Interviewer: How does a binder cover exposed leucines and tyrosines while satisfying the charges and backbone groups among them? That is the problem on this gamma-glutamylcyclotransferase family protein from Salisediminibacterium halotolerans.

The target is: MNQHNLVFVYGTLLKGEPNHGYLTEAACVEKPCFTNGRLVDTGEGYPALIEDDYAAVKGELYAVTDDQLNNINLLEGYYGENRANLYERKTQNVYSDSQTYSAFVYFFENPGNLPYITENDWRTYQQKTADDR

The starting three-helix minibinder is: QKKKKKKKKKRKKLVKEYKNELEKVYVNGPAAEGETKLENLKRKLSNLKRQLKEQEKMLAESDSDDTKNIIAALKEVIEEVKEEIEKEKKQ

This is the structural model for those sequences.
């Protein structure tokens, strides 16, 4: 019996974003939902998430197959535990107003001086950036 | 010399495994809604180049066989995607 994995997404995998196709046929469990972390702007058209126990990032929660999870891992540059990973995958609480889930979340460990996205919400940030043009 | 040969064979196998997995995402993965095949390939190439750059930075900070294997696989997949882009431009 296949076990479904819960994955919290906050950037290019969000519905309407360039990589959402990797979630085709995956059930959207919560939209919107939140987890602890801080979005930063990479300056390359996508966000990264850094660990922050005191900030809440807005995103979406999906139930994915093992094959879909493997594709997402590779997209994030996560090759497994104790591997040379670009992003680290952690299990942590993801919550809505009514429910809490345990889900995979991908974190960038070496953000340097990348600027914070104050809204902590990638879609809202993109709208504001487009309006300020 | 026997130890060298065994290590080289193991590394070649690991690189091929990384390459095969990366191909699923970056050669055969889905396009974004409304994206042409060429636009999809160019976006995937950009992502691969970014991953390679970050892995090369990690290698400079910490000498790791795993990092070397991932870098080798990324370079091979990057060349594959470049070839696909050139094929698409000629259609």
């Amino acid at each position: 019996m296949n076990q479904h994995n819960l994955v919290f997404v906050y950037g290019t995998l969000l519905k309407g974003e360039p990589n959402h196709g990797y979630l085709t046929e995956a059930a959207c469990v919560e939209k919107p939902c939140f987890t602890n972390g801080r979005l930063v702007d990479t300056g390359e058209g996508y966000p990264a998430l850094i660990e922050d126990d005191y900030a809440a990032v807005k995103g979406e929660l999906y139930a994915v197959t093992d094959d879909q999870l493997n594709n997402i891992n590779l997209l994030e540059g996560y090759y497994g535990e104790n591997r040379a990973n670009l992003y680290e995958r952690k299990t942590q609480n993801v919550y809505s107003d009514s429910q809490t889930y345990s889900a995979f979340v991908y974190f960038f460990e070496n953000p340097g001086n990348l600027p914070y996205i104050t809204e902590n919400d990638w879609r809202t940030y993109q709208q504001k950036t487009a309006d300020d043009r | 010399q026997k130890k060298k040969k065994k290590k080289k064979k193991k590394r070649k196998k690991l690189v091929k495994e990384y390459k095969n997995e990366l191909e699923k995402v970056y050669v055969n993965g889905p396009a974004a809604e409304g994206e042409t095949k060429l636009e999809n390939l160019k976006r995937k190439l950009s992502n691969l180049k970014r991953q390679l750059k970050e892995q090369e930075k990690m290698l400079a900070e910490s000498d790791s066989d795993d990092t070397k294997n991932i870098i080798a696989a990324l370079k091979e997949v990057i060349e594959e995607v470049k070839e696909e882009i050139e094929k698409e431009k000629k259609q």

Designer: Every structure and binding effect here is computed, not measured. Each variant changes the binder and is compared with the incumbent, the best design so far.

Interviewer: Is Lys44Ile/Arg50Ser/Gln51Leu predicted to bind worse?

Designer: Yes, far worse. On helix 2, Arg50 hydrogen-bonds to target Tyr46, and Gln51 to target Tyr79 and the backbone of Leu74 and Leu75. Their replacements only graze the target, and Ile44 has no stable contact. Losing those bonds together probably hurts.

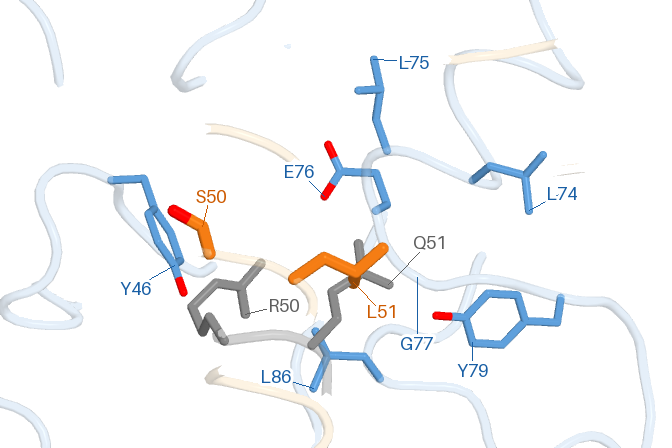
Gln51Leu and Arg50Ser near target Tyr46, Leu74 and Tyr79, with old side chains gray, new ones orange and target residues blue. Only one of the repeated predictions is pictured each time, with dashes for its possible hydrogen bonds; only those that persist from model to model count as bonds in the text.

Interviewer: How does Glu21Tyr/Ile70Met affect predicted binding?

Designer: Very negatively. On helix 1, Tyr21 still rests against target Leu74 but lacks glutamate's hydrogen bond to Asn70. On helix 3, Met70 keeps target Tyr79 but leaves Ala84. Either loss could matter.

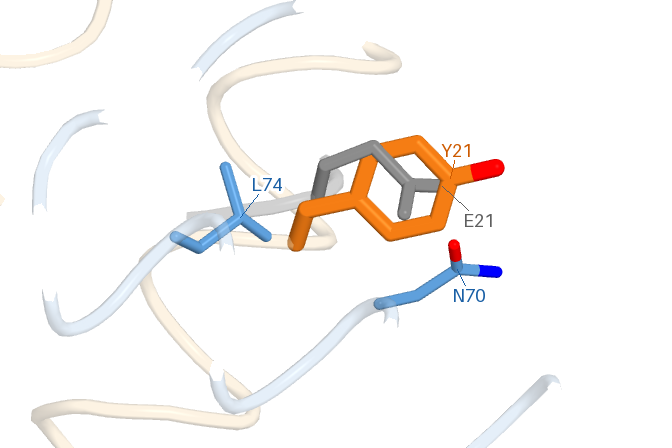
Glu21Tyr beside target Asn70 and Leu74.

Interviewer: Would Val25Leu/Gln55Arg give a stronger or weaker predicted binder?

Designer: Much weaker. Leu25 adds target Leu75 to its neighbours but loses the backbone hydrogen bond to Tyr22. Arg55 reaches target Gly77 and Leu86 as well as Ala84. The extra reach brings no net benefit.

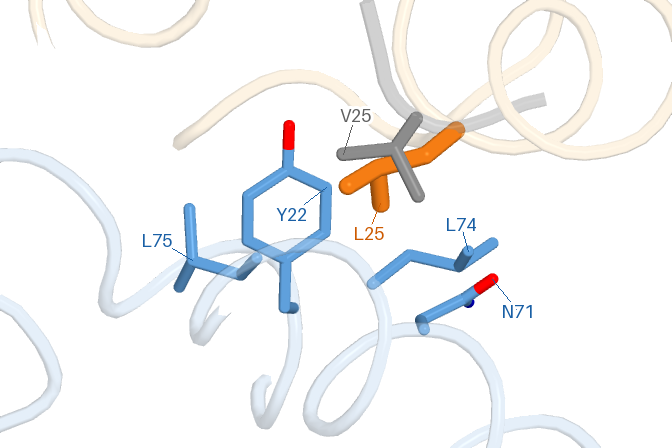
Val25Leu among target Tyr22, Asn71, Leu74 and Leu75.

Interviewer: Does Leu22Ile/Glu54Met/Asp66Phe improve predicted affinity?

Designer: No, it drops sharply. Ile22 and Met54 change little locally. Phe66 lies against target Tyr79 and Arg83, but cannot make aspartate's salt bridge to Arg83 or hydrogen bond to the Ala84 backbone. That is the likeliest cost.

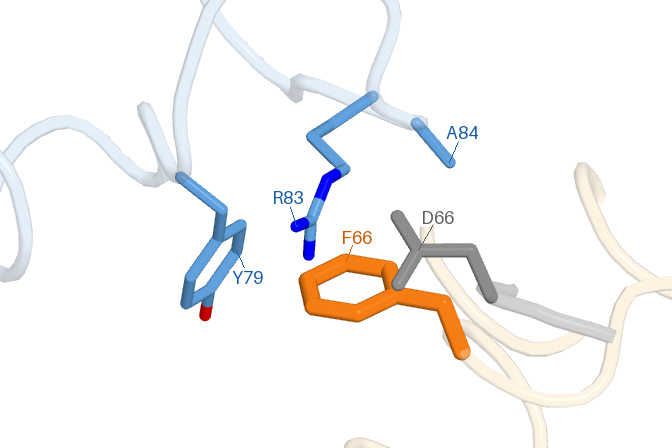
Asp66Phe beside target Tyr79, Arg83 and Ala84.

Interviewer: Is Leu22Met/Ile70Arg expected to bind worse?

Designer: Yes, by a lot. Met22 has no lasting contact, and Arg70 puts a positive charge near target Arg83 where isoleucine offers a neutral surface. Repulsion plausibly contributes.

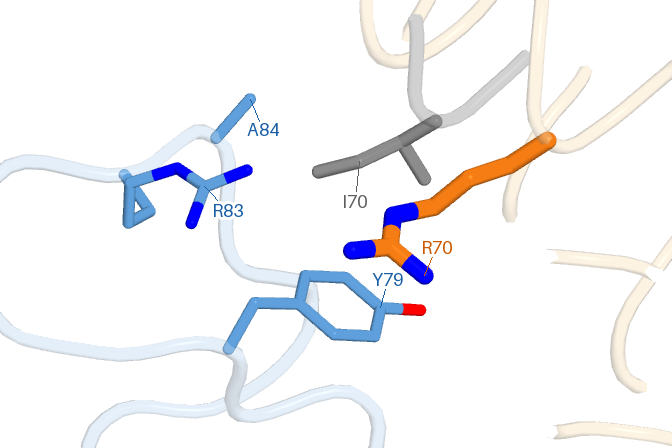
Ile70Arg near target Tyr79, Arg83 and Ala84.

Interviewer: What does Glu21Gln/Leu22Phe/Val25Leu do to modelled binding?

Designer: It weakens it greatly. Phe22 settles against target Tyr79, but Gln21 lacks the bond to Asn70. Leu25 keeps its backbone bond here, so losing that bond cannot explain both Leu25 results.

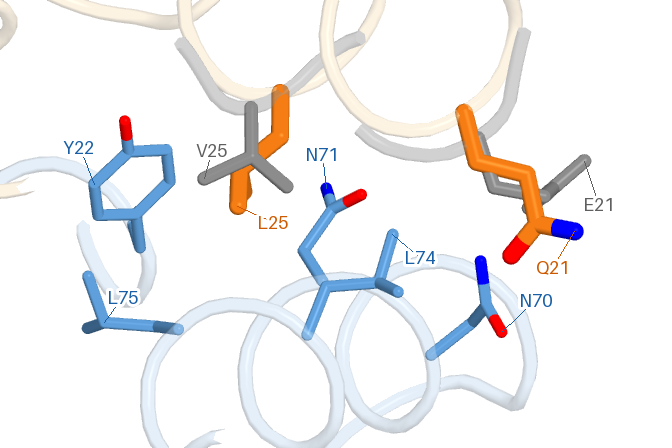
Val25Leu and Glu21Gln near target Tyr22, Asn70 and Leu74.

Interviewer: With Leu22Met/Gln51Leu, is the prediction stronger or weaker?

Designer: Weaker. Met22 now meets target Tyr79, while Leu51 gives up glutamine's hydrogen bonds for glancing contact with Gly77 and Leu86. Apparently nothing here repays that loss.

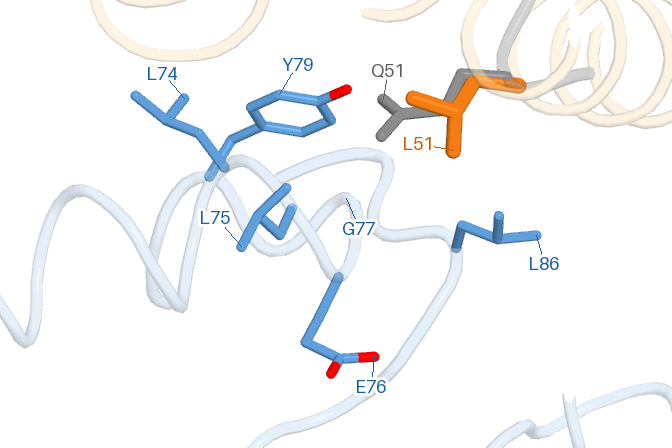
Gln51Leu near target Gly77, Tyr79 and Leu86.

Interviewer: Does computed affinity improve with Leu14Glu/Ser46Val/Glu54Tyr?

Designer: Yes, and this becomes the incumbent. Glu54 touches only target Leu86, whereas Tyr54 spreads over Ala84, Asn85 and Leu86 and hydrogen-bonds to the Asn85 backbone. A ring with a polar tip suits such a loop. Glu14 makes no stable contact and Val46 only brushes target Glu44, so tyrosine is the likely contributor, though it isn't isolated.

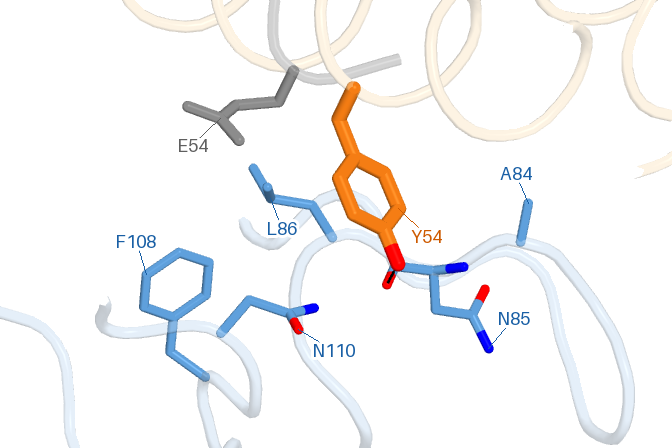
Glu54Tyr against target Ala84, Asn85 and Leu86.

Interviewer: Is Asn40Thr/Arg50Met/Gln55His predicted to bind worse?

Designer: Yes, much worse. Thr40 loses a faint contact, Met50 trades the hydrogen bond to target Tyr46 for packing against Glu44, and His55 touches Ala84 without bonding to its backbone. Mere contact seems a poor substitute for those bonds.

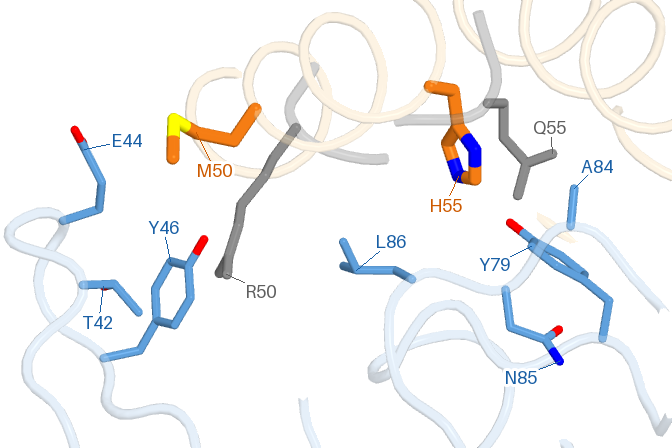
Arg50Met and Gln55His near target Glu44, Tyr46 and Ala84.

Interviewer: How is modelled binding affected by Gln51Phe/Tyr54Leu/Leu74Val?

Designer: Very negatively. Phe51 loses glutamine's hydrogen bonds, Leu54 retains only target Leu86, and the binder's Val74 no longer brushes target Tyr79. The binder also shifts position, which makes blame hard to assign.

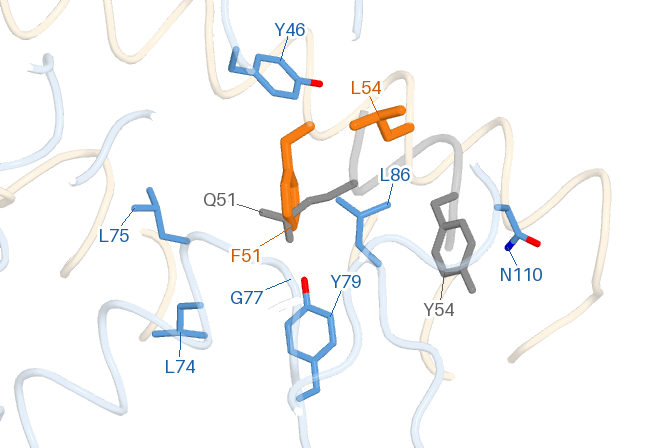
Gln51Phe and Tyr54Leu near target Gly77, Tyr79 and Leu86.

Interviewer: Would you expect Lys3Thr/Val25Leu to be stronger or weaker?

Designer: Far weaker. Neither residue at position 3 holds the target, which points to Leu25. It touches the same residues as valine but loses the backbone bond to target Tyr22, and neighbouring Lys24 loses its salt bridge to target Asp67. Leucine's shape may seat this helix poorly.

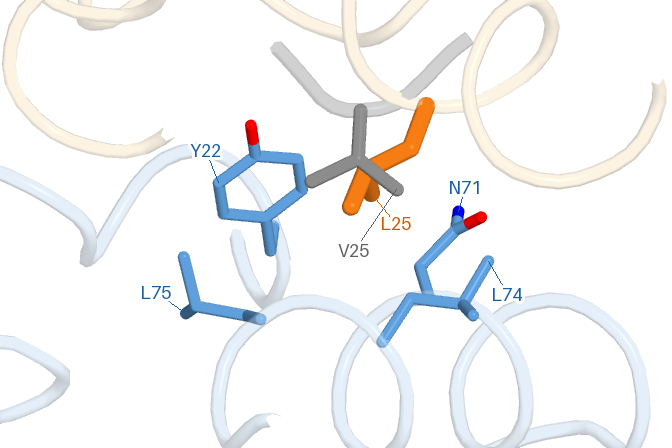
Val25Leu beside target Tyr22, Asn71, Leu74 and Leu75.

Interviewer: Does Tyr18Phe/Val25Leu/Gln51Met raise predicted affinity?

Designer: No, it falls steeply. Phe18 lies against target Leu74 and Tyr79 but lacks the hydroxyl that bonds to Arg83, and Met51 drops glutamine's bonds. Leu25 keeps valine's contacts yet again accompanies a large loss.

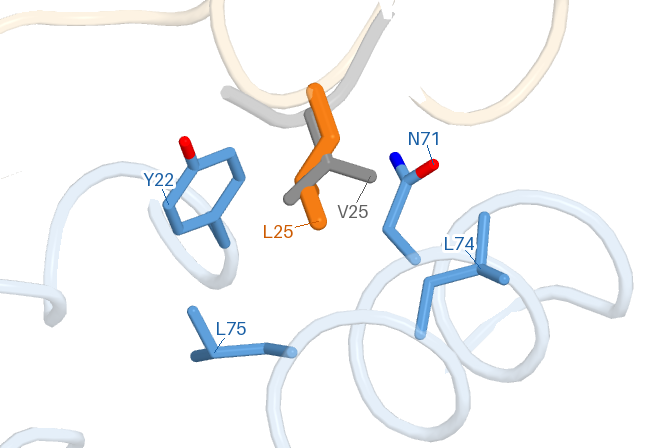
Val25Leu facing target Tyr22, Asn71, Leu74 and Leu75.

Interviewer: Is Asn47His/Gln51Leu expected to bind worse?

Designer: No, better, so both changes join the incumbent. His47 keeps asparagine's bond to the target Leu75 backbone, while Leu51 again trades hydrogen bonds for slight contact. Elsewhere, binder Arg43 and Lys44 gain bonds to target Asn19 and Tyr22. The local contacts don't explain the gain; given the earlier Leu51 variants, context probably matters.

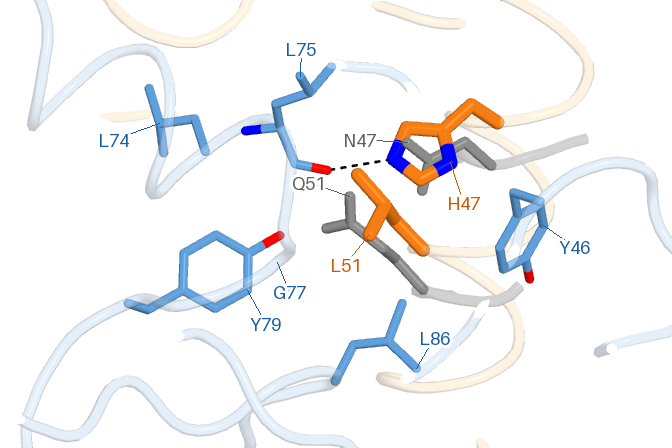
Gln51Leu and Asn47His near target Leu74, Leu75 and Tyr79.

Interviewer: How does Tyr26Phe/Arg50Tyr/Leu51Arg affect computed binding?

Designer: Negatively. Arg51 restores glutamine-like bonds, but Phe26 loses the hydroxyl bond to the target Leu74 backbone. Tyr50 only packs against target Glu44 and Tyr46, where arginine makes a salt bridge and a hydrogen bond. Those losses may outweigh the repair.

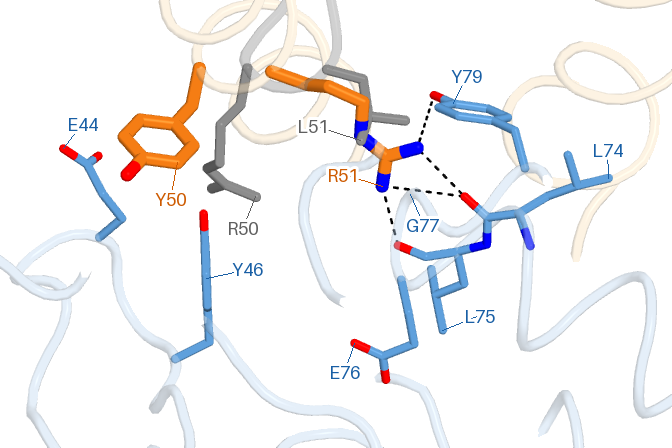
Leu51Arg and Arg50Tyr near target Glu44, Tyr46 and Tyr79.

Interviewer: Is Glu21Lys/Pro30Val a stronger or weaker predicted binder?

Designer: Weaker, though the contacts don't show why. Position 21 is marginal before and after, and Val30 keeps target Gly21 and Tyr22 while adding a backbone bond. Perhaps proline's rigidity helps the binder's loop.

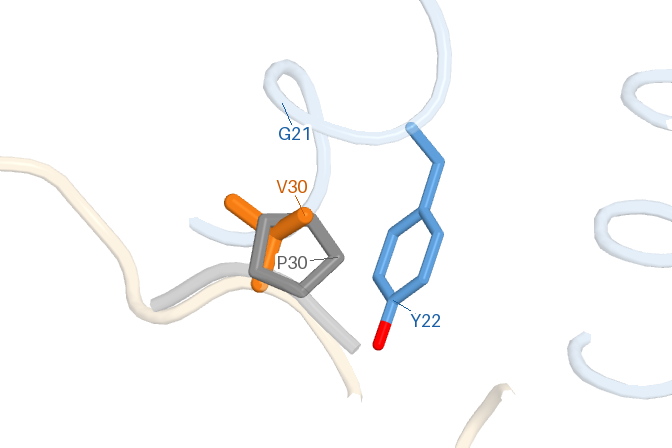
Pro30Val beside target Gly21 and Tyr22.

Interviewer: Does Val25Phe/Arg43His improve modelled affinity?

Designer: No, it holds about steady, and the incumbent stays. Phe25 adds target Leu75 but loses the backbone bond to Tyr22, and His43 lets go of target Pro18 and Asn19. Gains and losses may cancel. Bulk alone seems not to be leucine's problem at 25.

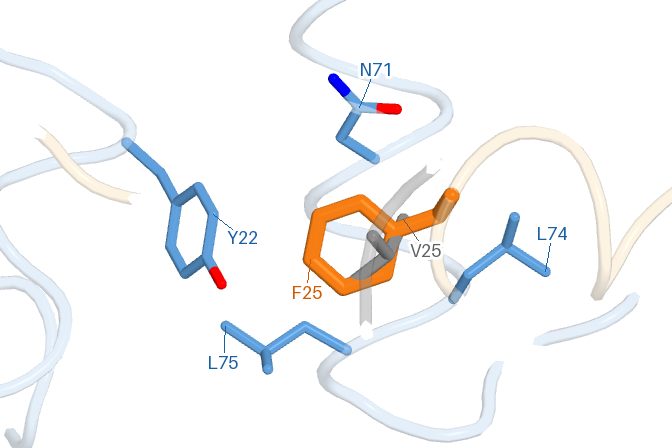
Val25Phe among target Tyr22, Asn71, Leu74 and Leu75.

Interviewer: Is Tyr26Leu/Arg43Leu predicted to bind worse?

Designer: Yes, worse. Leu26 packs against target Leu74 and Leu75 without tyrosine's hydrogen bond, and Leu43 leaves the target. Since the previous variant tolerates losing Arg43, I suspect position 26.

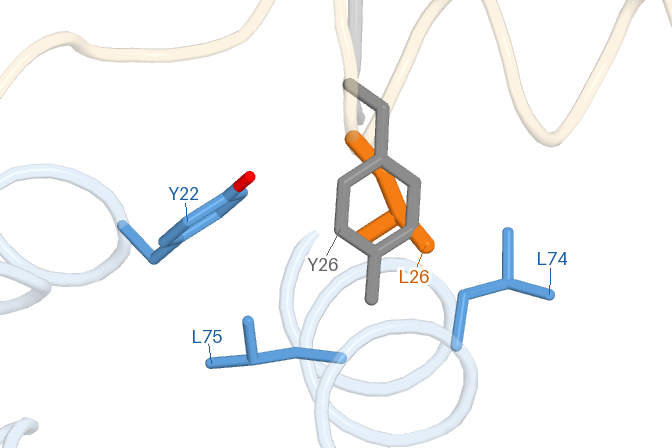
Tyr26Leu near target Tyr22, Leu74 and Leu75.

Interviewer: What does Tyr18Asp/Lys24His/Arg50Met do to predicted binding?

Designer: It weakens it. Asp18 turns a hydrogen bond with target Arg83 into a salt bridge, but His24 loses the bridge to Asp67, and Met50 abandons Glu44 and Tyr46 for Leu86. The new charge pair apparently can't compensate.

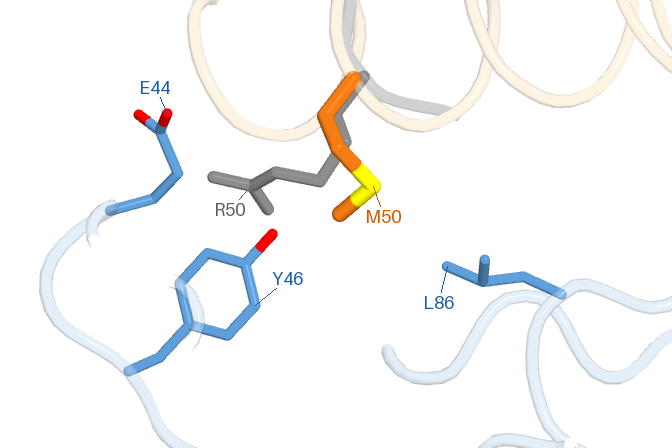
Arg50Met near target Glu44, Tyr46 and Leu86.

Interviewer: Which design comes out best overall?

Designer: The one carrying Leu14Glu/Ser46Val/Asn47His/Gln51Leu/Glu54Tyr. It is predicted to bind better than the start, with a confidently modelled interface.

Its sequence is: QKKKKKKKKKRKKEVKEYKNELEKVYVNGPAAEGETKLENLKRKLVHLKRLLKYQEKMLAESDSDDTKNIIAALKEVIEEVKEEIEKEKKQ

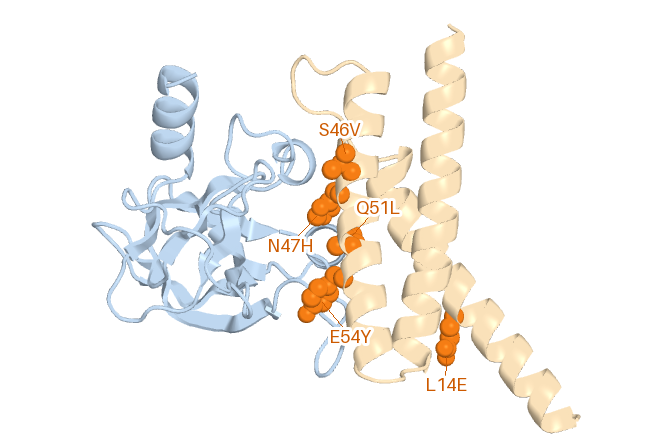
The whole final complex, with the target pale blue, the binder pale orange and side chains that differ from the start as orange spheres.

Interviewer: What does this target want from a binder?

Designer: The predictions favor packing backed by polar bonds, though grouped changes make individual assignments tentative. Binder Val25 and Tyr26 cover the target's helical patch around Tyr22, Leu74 and Leu75, with Pro30 alongside. Tyr54 spans the target's Asn85 and Leu86, while His47 and Gln55 bond to exposed target backbone.

They also favor complementary charges: binder Lys24 for target Asp67, Arg50 for Glu44, and Asp66 for Arg83, which binder Tyr18's hydroxyl also engages. Neutral Ile70 suits target Tyr79. Leucine at 51 is favored only in the design that also has His47 and Tyr54.

They disfavor leucine at 25, a positive charge at 70, and replacements that strip the polar bonds from 26, 50 or 66.